Editing an antibody Fv against a RidA family protein

The target is a RidA family protein from Oscillospiraceae, possibly a single domain of it, with this sequence: MKELVVSKNVFVTDDFSQAMKVGDLLYLSGITARNEKGEILEKDFEAQTVRIFKNIESILKEAGAVLDDVIKFTVYLKDINNLGKFRELRNQFFSAPRPPSTAVEVTGLVPGAIVEVEVIVDCGKR

The starting binder is an antibody Fv: VH: QVQLVQSGAEVKKPGASVKVSCKAFGYTFITANLHWVRQAPGQGLEWVGWILPRFDFIRYAQKFQGRVTMTRDTSISTAYMELSRLRSDDTAVYYCARPGGNDSAGFDSWGQGTMVTVSS VL: DIQMTQSPSSVSASVGDRVTIACQASQYISNNLNWYQQRPGKAPQLLIYKASSLASGVPSRFSGSGSGTDFTLTINSLQPEDFATYYCQQDSISGRTFGGGTKLEIK

Modelled complex:
Amino acid sequence: MKELVVSKNVFVTDDFSQAMKVGDLLYLSGITARNEKGEILEKDFEAQTVRIFKNIESILKEAGAVLDDVIKFTVYLKDINNLGKFRELRNQFFSAPRPPSTAVEVTGLVPGAIVEVEVIVDCGKR
Amino acid sequence: QVQLVQSGAEVKKPGASVKVSCKAFGYTFITANLHWVRQAPGQGLEWVGWILPRFDFIRYAQKFQGRVTMTRDTSISTAYMELSRLRSDDTAVYYCARPGGNDSAGFDSWGQGTMVTVSS
Amino acid sequence: DIQMTQSPSSVSASVGDRVTIACQASQYISNNLNWYQQRPGKAPQLLIYKASSLASGVPSRFSGSGSGTDFTLTINSLQPEDFATYYCQQDSISGRTFGGGTKLEIK
Repeated sequence: MKELVVSKNVFVTDDFSQAMKVGDLLYLSGITARNEKGEILEKDFEAQTVRIFKNIESILKEAGAVLDDVIKFTVYLKDINNLGKFRELRNQFFSAPRPPSTAVEVTGLVPGAIVEVEVIVDCGKR
Repeated sequence: QVQLVQSGAEVKKPGASVKVSCKAFGYTFITANLHWVRQAPGQGLEWVGWILPRFDFIRYAQKFQGRVTMTRDTSISTAYMELSRLRSDDTAVYYCARPGGNDSAGFDSWGQGTMVTVSS
Repeated sequence: DIQMTQSPSSVSASVGDRVTIACQASQYISNNLNWYQQRPGKAPQLLIYKASSLASGVPSRFSGSGSGTDFTLTINSLQPEDFATYYCQQDSISGRTFGGGTKLEIK
């Protein structure tokens, strides 16, 4: 049985779900720094990255999960040279050991986005 | 027309604290990080830390950890840096600075600086 | 911490000269390097970001190059207003660090 997970504090659209739970696993959409109105107001990479982690945390809270329940990162960067800043910020939000991570440079993201993060979360027994 | 306006010069004795303000104009204060940088007379630039005002997310340079506190008041678009247990080698001009836009991490806007003098 | 070493610490040059300033990082920083100009008594101004991109309003006589650990700022056809101190700065990680500065004296 598929179960939708929605945070009203994060952008909601009919075009895709924020997250879907299947069994104990929660699959999130790629998350950008969009606010609940779909606007990206944060100007720099660090600000967008912090906003993304806050957006992810808000979605996870609706599933009874916390950031340390993340088991996989996929990171899309407009500029791969920001990977060092990304890793440093992630390490402030996520405890060791950190989950497997993939990072790639892409030619485009939604207008205004310079980083996008997709996670898989284990909502099972803690 | 981004503008950062800082509080006036301060003279303090060793062991005291100082709180410097930085008021932002011409942009939405909560959407960008704000950095603090100091410069002792005749010396180079030294990064103190940064704050992201929307989330009260803060990082300090290791050298200042435990003596610096960064805060903000979003209702008046103002950031603060407080440095405690002042020493004579804390005498410096303290700047606030903002990184540019999506394609720039460099500080393209700076406050005018606040001179803090610590004398015995 | 990532240490940034600038050389020379000062240079004297004439109007019209070409000047180069070097900056070396203690570890790999990709292109995460900025250059600033600071005139006496003024706040620093951004010249170059991402190692080689000119900031808005900066004259084309300024250029930056390099990647990894070794970076150069070049000023072609030096002008009287270029008398200032120049700083490099890494932003490879959130903990920024600046070089020690290069004072450019015009003779």

The site spans target residues L41 to K54 and D79 to F93, where charged and polar side chains accompany a hydrophobic helical patch of A47, V50, L89 and F93. Binder residues are marked heavy or light, and numbering is sequential along each chain. Nothing here is measured: structures and effects on binding are all computed. Each design is made from the current lead, the best so far.

Problem: True or false: heavy F55V in CDR-H2 with light N31D in CDR-L1 would outperform the starting design.

Solution: False, it is predicted to underperform badly. Heavy F55 lies against target V50, R51 and K54, while valine reaches only V50. Light D31 keeps a hydrogen bond to target N81 but brings negative charge near D79. Lost packing and repulsion may both contribute.

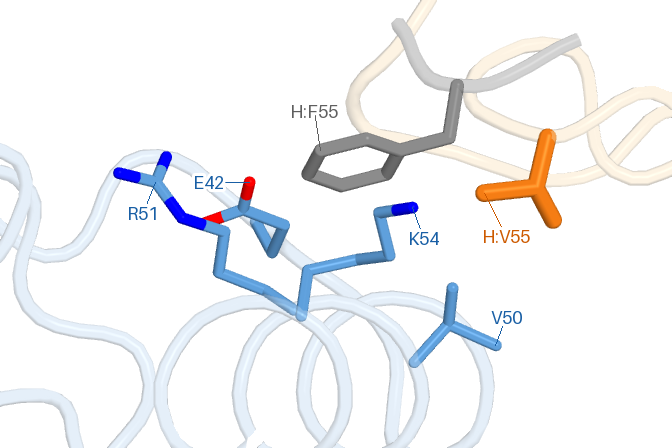
Heavy F55V, with the old side chain gray, the new one orange and target V50, R51 and K54 blue. Dashes in these pictures mark polar contacts in a single prediction; a bond that most other predictions lack is treated as absent in the text.

Problem: Could you say whether heavy L52W, in CDR-H2, is favourable for binding?

Solution: No, it is predicted to be strongly unfavourable. Leucine rests on target A47 and V50. Tryptophan cannot be placed reliably, so excess bulk is only a plausible explanation.

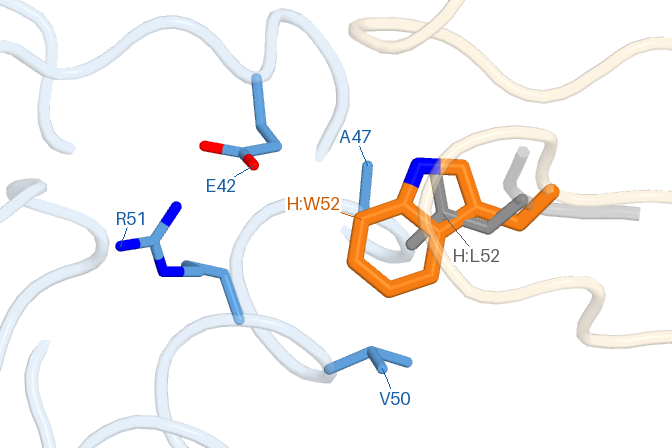
Heavy L52W beside target A47 and V50.

Problem: Relative to the starting design, is heavy L52I a tighter or a looser binder?

Solution: Tighter, by prediction, and it becomes the current lead. Isoleucine branches nearer the backbone and shifts the packing from target A47 and V50 to E46 and A47. Heavy N33 moves its hydrogen bond from target D44 to E46. The fit apparently outweighs the salt bridges lost between light D91 and target K85, and light R96 and target E46.

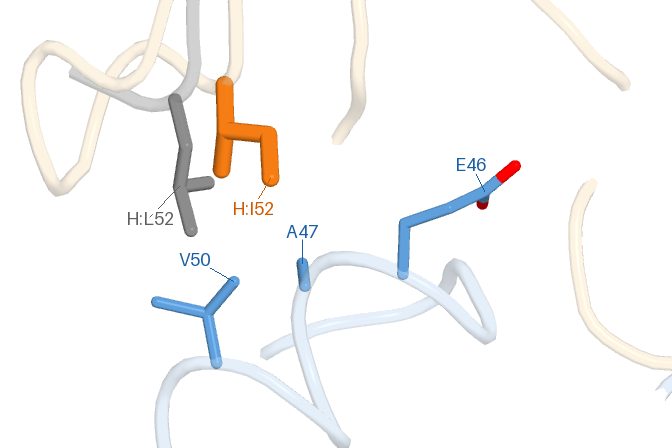
Heavy L52I beside target E46, A47 and V50.

Problem: Hypothetically, would heavy F55L with heavy A105L in CDR-H3 make binding worse or better?

Solution: Neither, as modelled, so the current lead stays. Heavy L55 keeps target E42, V50 and R51 but loses K54. Heavy L105 meets target D44, E46 and K85, where alanine only grazes K85. The edits may offset each other, or both matter little.

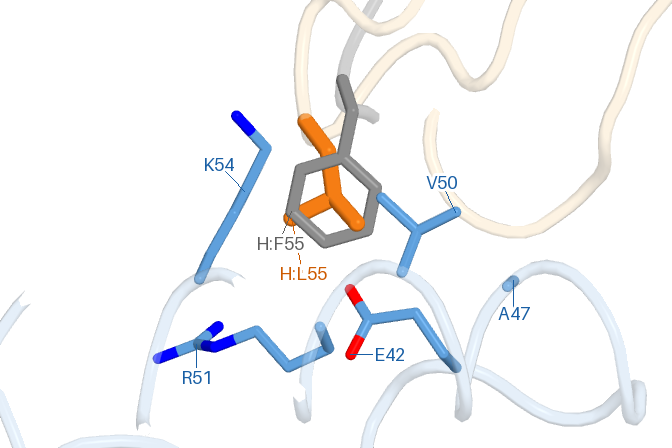
Heavy F55L beside target E42, V50, R51 and K54.

Problem: True or false: heavy I52F would outperform the current lead.

Solution: False, it is expected to underperform. The ring keeps target A47 and adds E42 and V50 but leaves E46. Hydrogen bonds from heavy T31 to target K43 and heavy N33 to target E46 disappear, suggesting that its bulk unsettles CDR-H1.

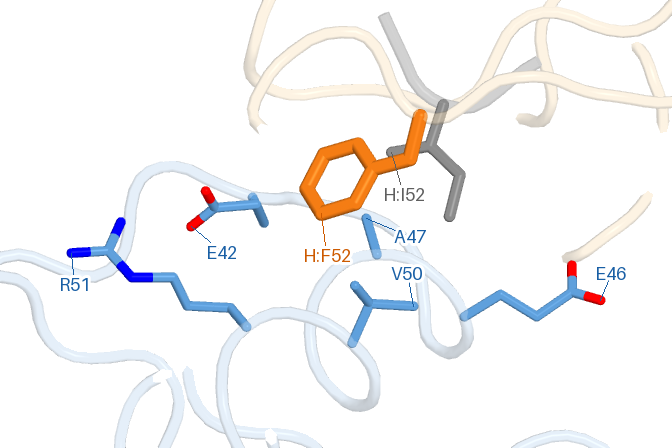
Heavy I52F beside target E42, E46, A47 and V50.

Problem: Is heavy F57L in CDR-H2, with light S92N in CDR-L3, a favourable change?

Solution: It is predicted to be neutral and is not kept. Heavy L57 still covers target V50 and F93 but misses L89. Light N92 lacks serine's backbone hydrogen bond to target K85, and light S30 loses its bond to target N81. The contacts do not explain why these losses are tolerated.

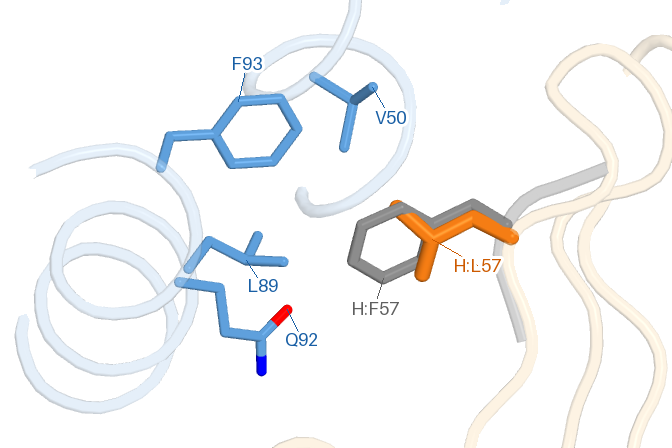
Heavy F57L beside target V50, L89 and F93.

Problem: Does heavy F57Y with light I93L in CDR-L3 bind more tightly or more loosely than the current lead?

Solution: More tightly, as computed, and both edits carry forward. Tyrosine preserves the packing on target V50, L89 and F93, and its hydroxyl bonds to Q92. Light L93 settles against target G84 and E88, which isoleucine only brushes, although light S92 loses its backbone bond to target K85. This design alone cannot separate the edits.

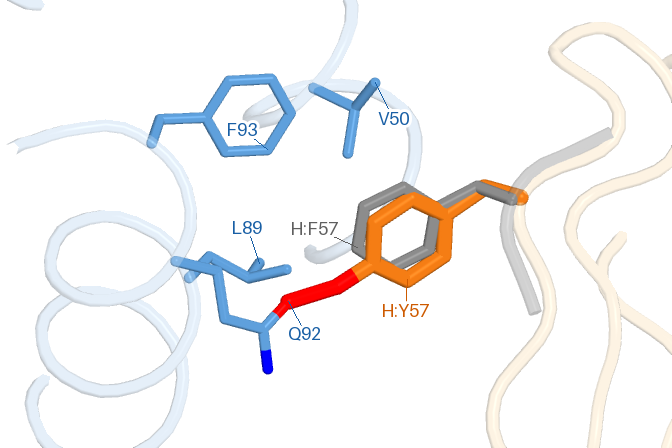
Heavy F57Y beside target V50, L89, Q92 and F93.

Problem: Would heavy N102D in CDR-H3 with light N32H in CDR-L1 make binding worse or better?

Solution: Much worse, by prediction. Heavy D102 loses asparagine's backbone hydrogen bond to target K43. Light H32 preserves its contacts with target N81, but neighbouring light N31 stops hydrogen bonding there. Either disturbance could contribute, though neither clearly explains so large a drop.

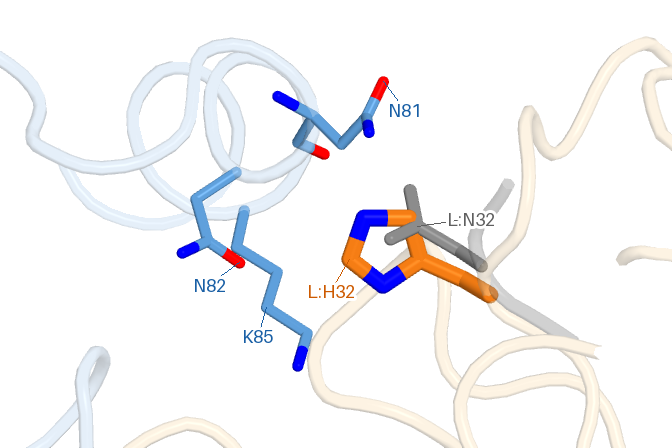
Light N32H beside target N81, N82 and K85.

Problem: True or false: heavy A32P in CDR-H1 with heavy Y57F would outperform the current lead.

Solution: False, its modelled binding is weaker. Removing the hydroxyl removes the bond to target Q92. Proline, like alanine, hardly reaches target D44, but heavy T31 next door loses its packing on target L41 and backbone bond to K43, perhaps because proline constrains the loop.

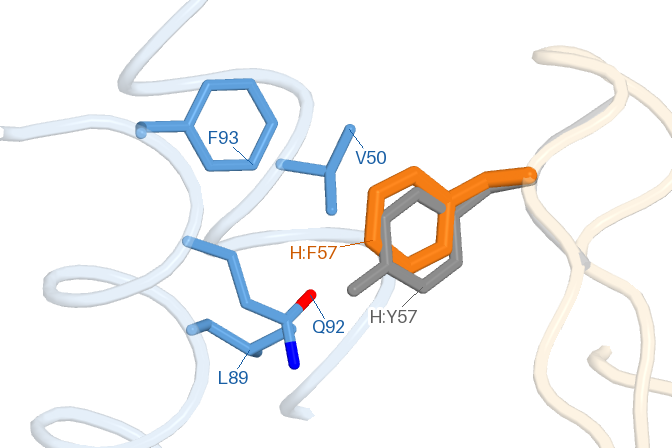
Heavy Y57F beside target V50, L89, Q92 and F93.

Problem: Could you say whether light N32S with light S92W is favourable?

Solution: No, the prediction is unfavourable. The shorter light S32 gives up asparagine's packing on target N81 and its hydrogen bond to that backbone. Light W92 now leans on target N81, while light S30 stops packing there. A large ring may be a poor substitute for that polar arrangement.

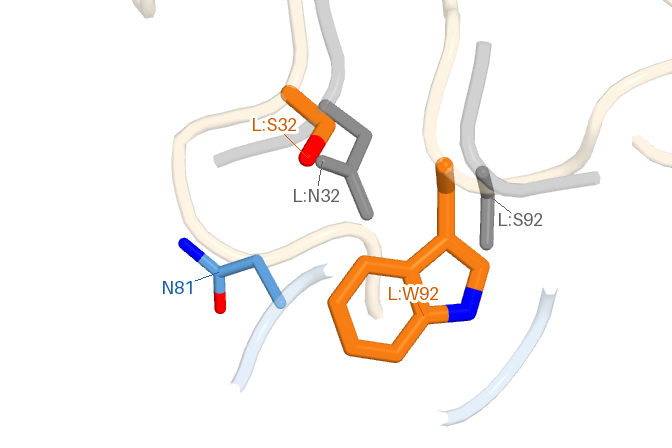
Light S92W and light N32S around target N81.

Problem: Is heavy T31R in CDR-H1, with heavy D103F in CDR-H3, a tighter or a looser binder than the current lead?

Solution: Looser, as modelled. Arginine keeps the backbone bond to target K43 and adds a hydrogen bond to the L41 backbone, though it no longer packs against K43. Heavy F103 lies on target K78, D79 and I114, where aspartate makes little contact. These mostly richer contacts leave the decline unexplained.

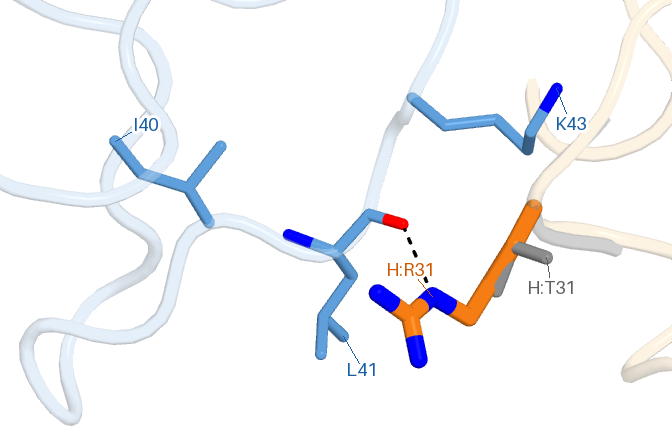
Heavy T31R beside target I40, L41 and K43.

Problem: Hypothetically, would heavy I52V with light S92G make binding worse or better?

Solution: Far worse, as computed. Valine trades target E46 and A47 for V50, and heavy N33 loses its hydrogen bond to target E46. Light G92 regains a backbone bond to target K85, but glycine may also loosen the loop. Either edit could be responsible.

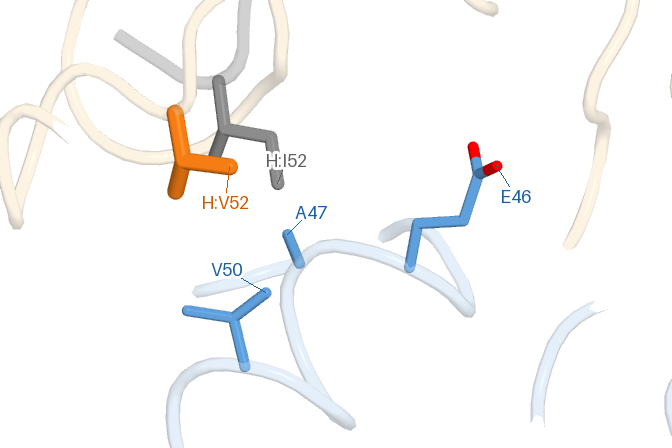
Heavy I52V beside target E46, A47 and V50.

Problem: True or false: heavy T31A would outperform the current lead.

Solution: False, the two are predicted to tie, and threonine stays. Alanine loses target L41 but retains the packing and backbone hydrogen bond with K43. That bond needs no particular side chain, which may explain the tolerance.

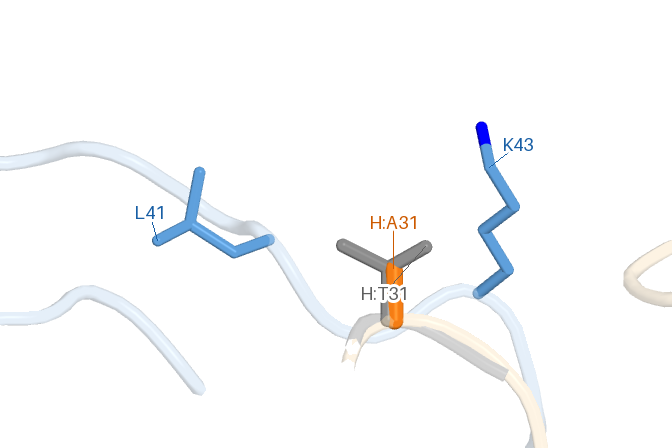
Heavy T31A beside target L41 and K43.

Problem: Is heavy A32R, with heavy R54E in CDR-H2, a favourable change?

Solution: Yes, it is predicted to be favourable and becomes the current lead. Where alanine makes little contact, heavy R32 lies along target K43 and forms a salt bridge with D44. Heavy R54 pairs with target E42 while sitting near positive R51; glutamate reverses this, pairing with R51 near negative E42. Heavy N102 loses its backbone bond to target K43. Better charge matching probably helps, but neither edit is tested alone.

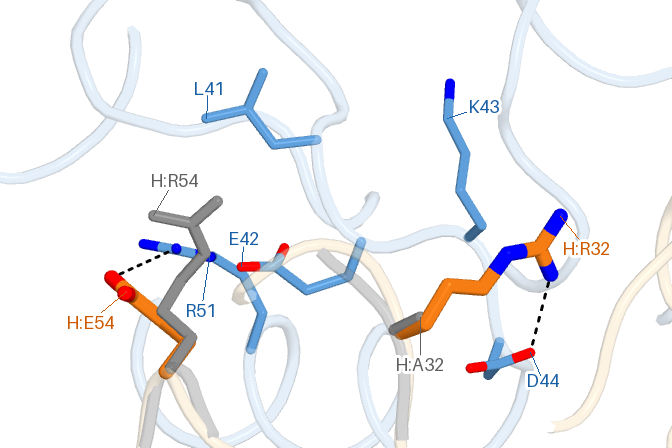
Heavy R54E and heavy A32R beside target E42, K43, D44 and R51.

Problem: Relative to the current lead, is heavy F55R with light L93I tighter or looser?

Solution: Looser, by prediction. Arginine keeps target K54 but gives up the ring's packing on E42, V50 and R51, and puts positive charge near R51. Light I93 draws back from target G84 and E88. Both changes plausibly cost something.

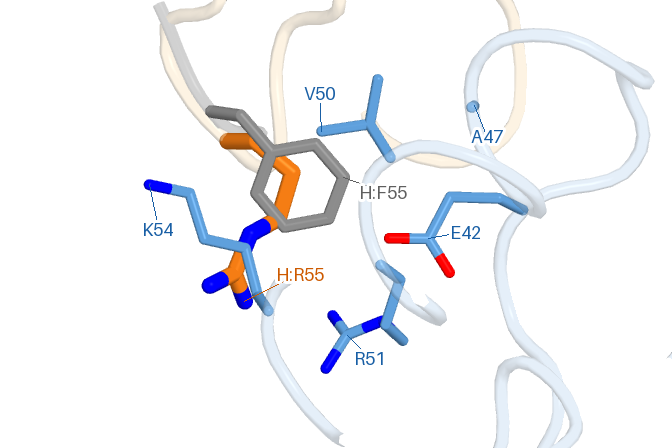
Heavy F55R beside target E42, V50, R51 and K54.

Problem: Would light D91W, in CDR-L3, make binding worse or better?

Solution: Worse, as modelled. The backbone hydrogen bond to target K85 survives, and light R96 regains its salt bridge with target E46, but light L93 comes off target G84. Replacing a small acid near lysine with a bulky neutral ring may be the cost, though the contacts are inconclusive.

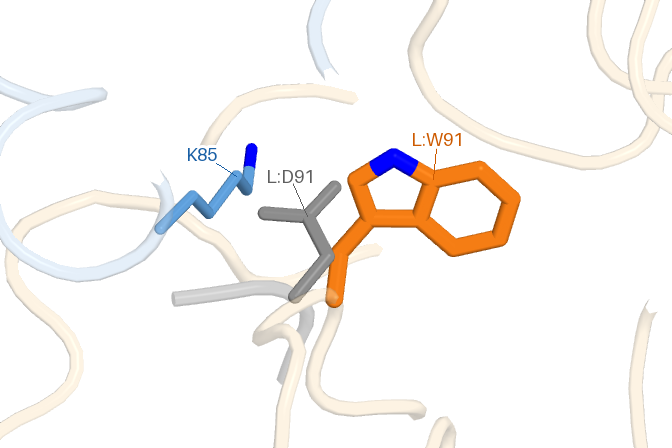
Light D91W beside target K85.

Problem: True or false: heavy Y57F alone would outperform the current lead.

Solution: False, the prediction is a tie, and tyrosine stays. The bond to target Q92 goes, packing on V50, L89 and F93 remains, and light S92 recovers its backbone bond to target K85. The hydroxyl seems dispensable. That points to light I93L in the earlier gain and heavy A32P in the earlier loss, although the surrounding sequence has since changed.

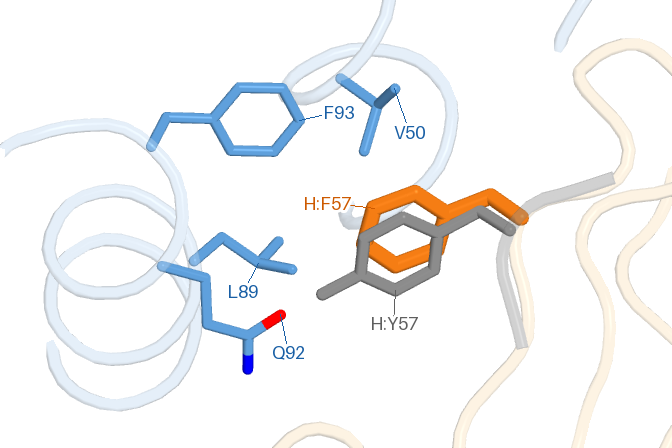
Heavy Y57F beside target V50, L89, Q92 and F93.

The best design carries heavy A32R, L52I, R54E and F57Y with light I93L. Its interface is modelled confidently, and it is predicted to bind far better than the start. Its sequence is: VH: QVQLVQSGAEVKKPGASVKVSCKAFGYTFITRNLHWVRQAPGQGLEWVGWIIPEFDYIRYAQKFQGRVTMTRDTSISTAYMELSRLRSDDTAVYYCARPGGNDSAGFDSWGQGTMVTVSS VL: DIQMTQSPSSVSASVGDRVTIACQASQYISNNLNWYQQRPGKAPQLLIYKASSLASGVPSRFSGSGSGTDFTLTINSLQPEDFATYYCQQDSLSGRTFGGGTKLEIK

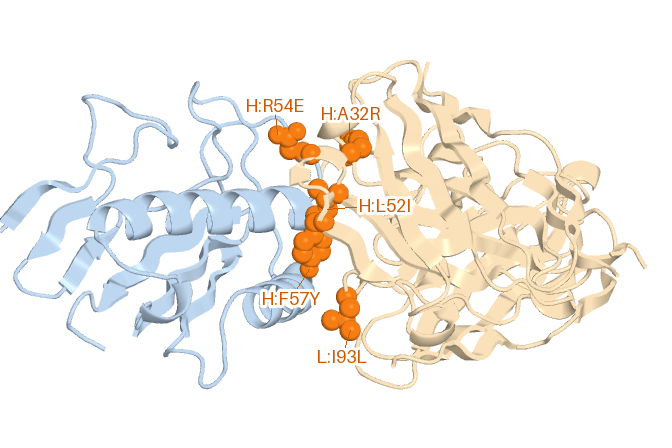
The final complex, with the target pale blue, the binder pale orange and side chains that differ from the start as orange spheres.

What does this target want from a binder? The predictions favour closely fitted hydrophobic side chains in CDR-H2. The clearest preference is isoleucine at heavy 52, against target E46 and A47. Phenylalanine suits heavy 55, and either phenylalanine or tyrosine suits heavy 57, over target V50, L89 and F93. Leucine is tolerated at each of those two positions in paired edits.

Around that core, the predictions favour heavy R32 and E54 together, facing target D44 and R51, and leucine at light 93 against target G84 and E88. The favoured designs also keep small polar residues at light 30 to 32 around target N81, heavy N33 bonded to target E46, and the heavy 31 backbone bonded to target K43.

They disfavour aromatic bulk at heavy 52 and tryptophan at light 91. Less certainly, because the edits come in pairs, they argue against valine at heavy 52, valine or arginine at heavy 55, proline at heavy 32, and an acid at light 31 near target D79.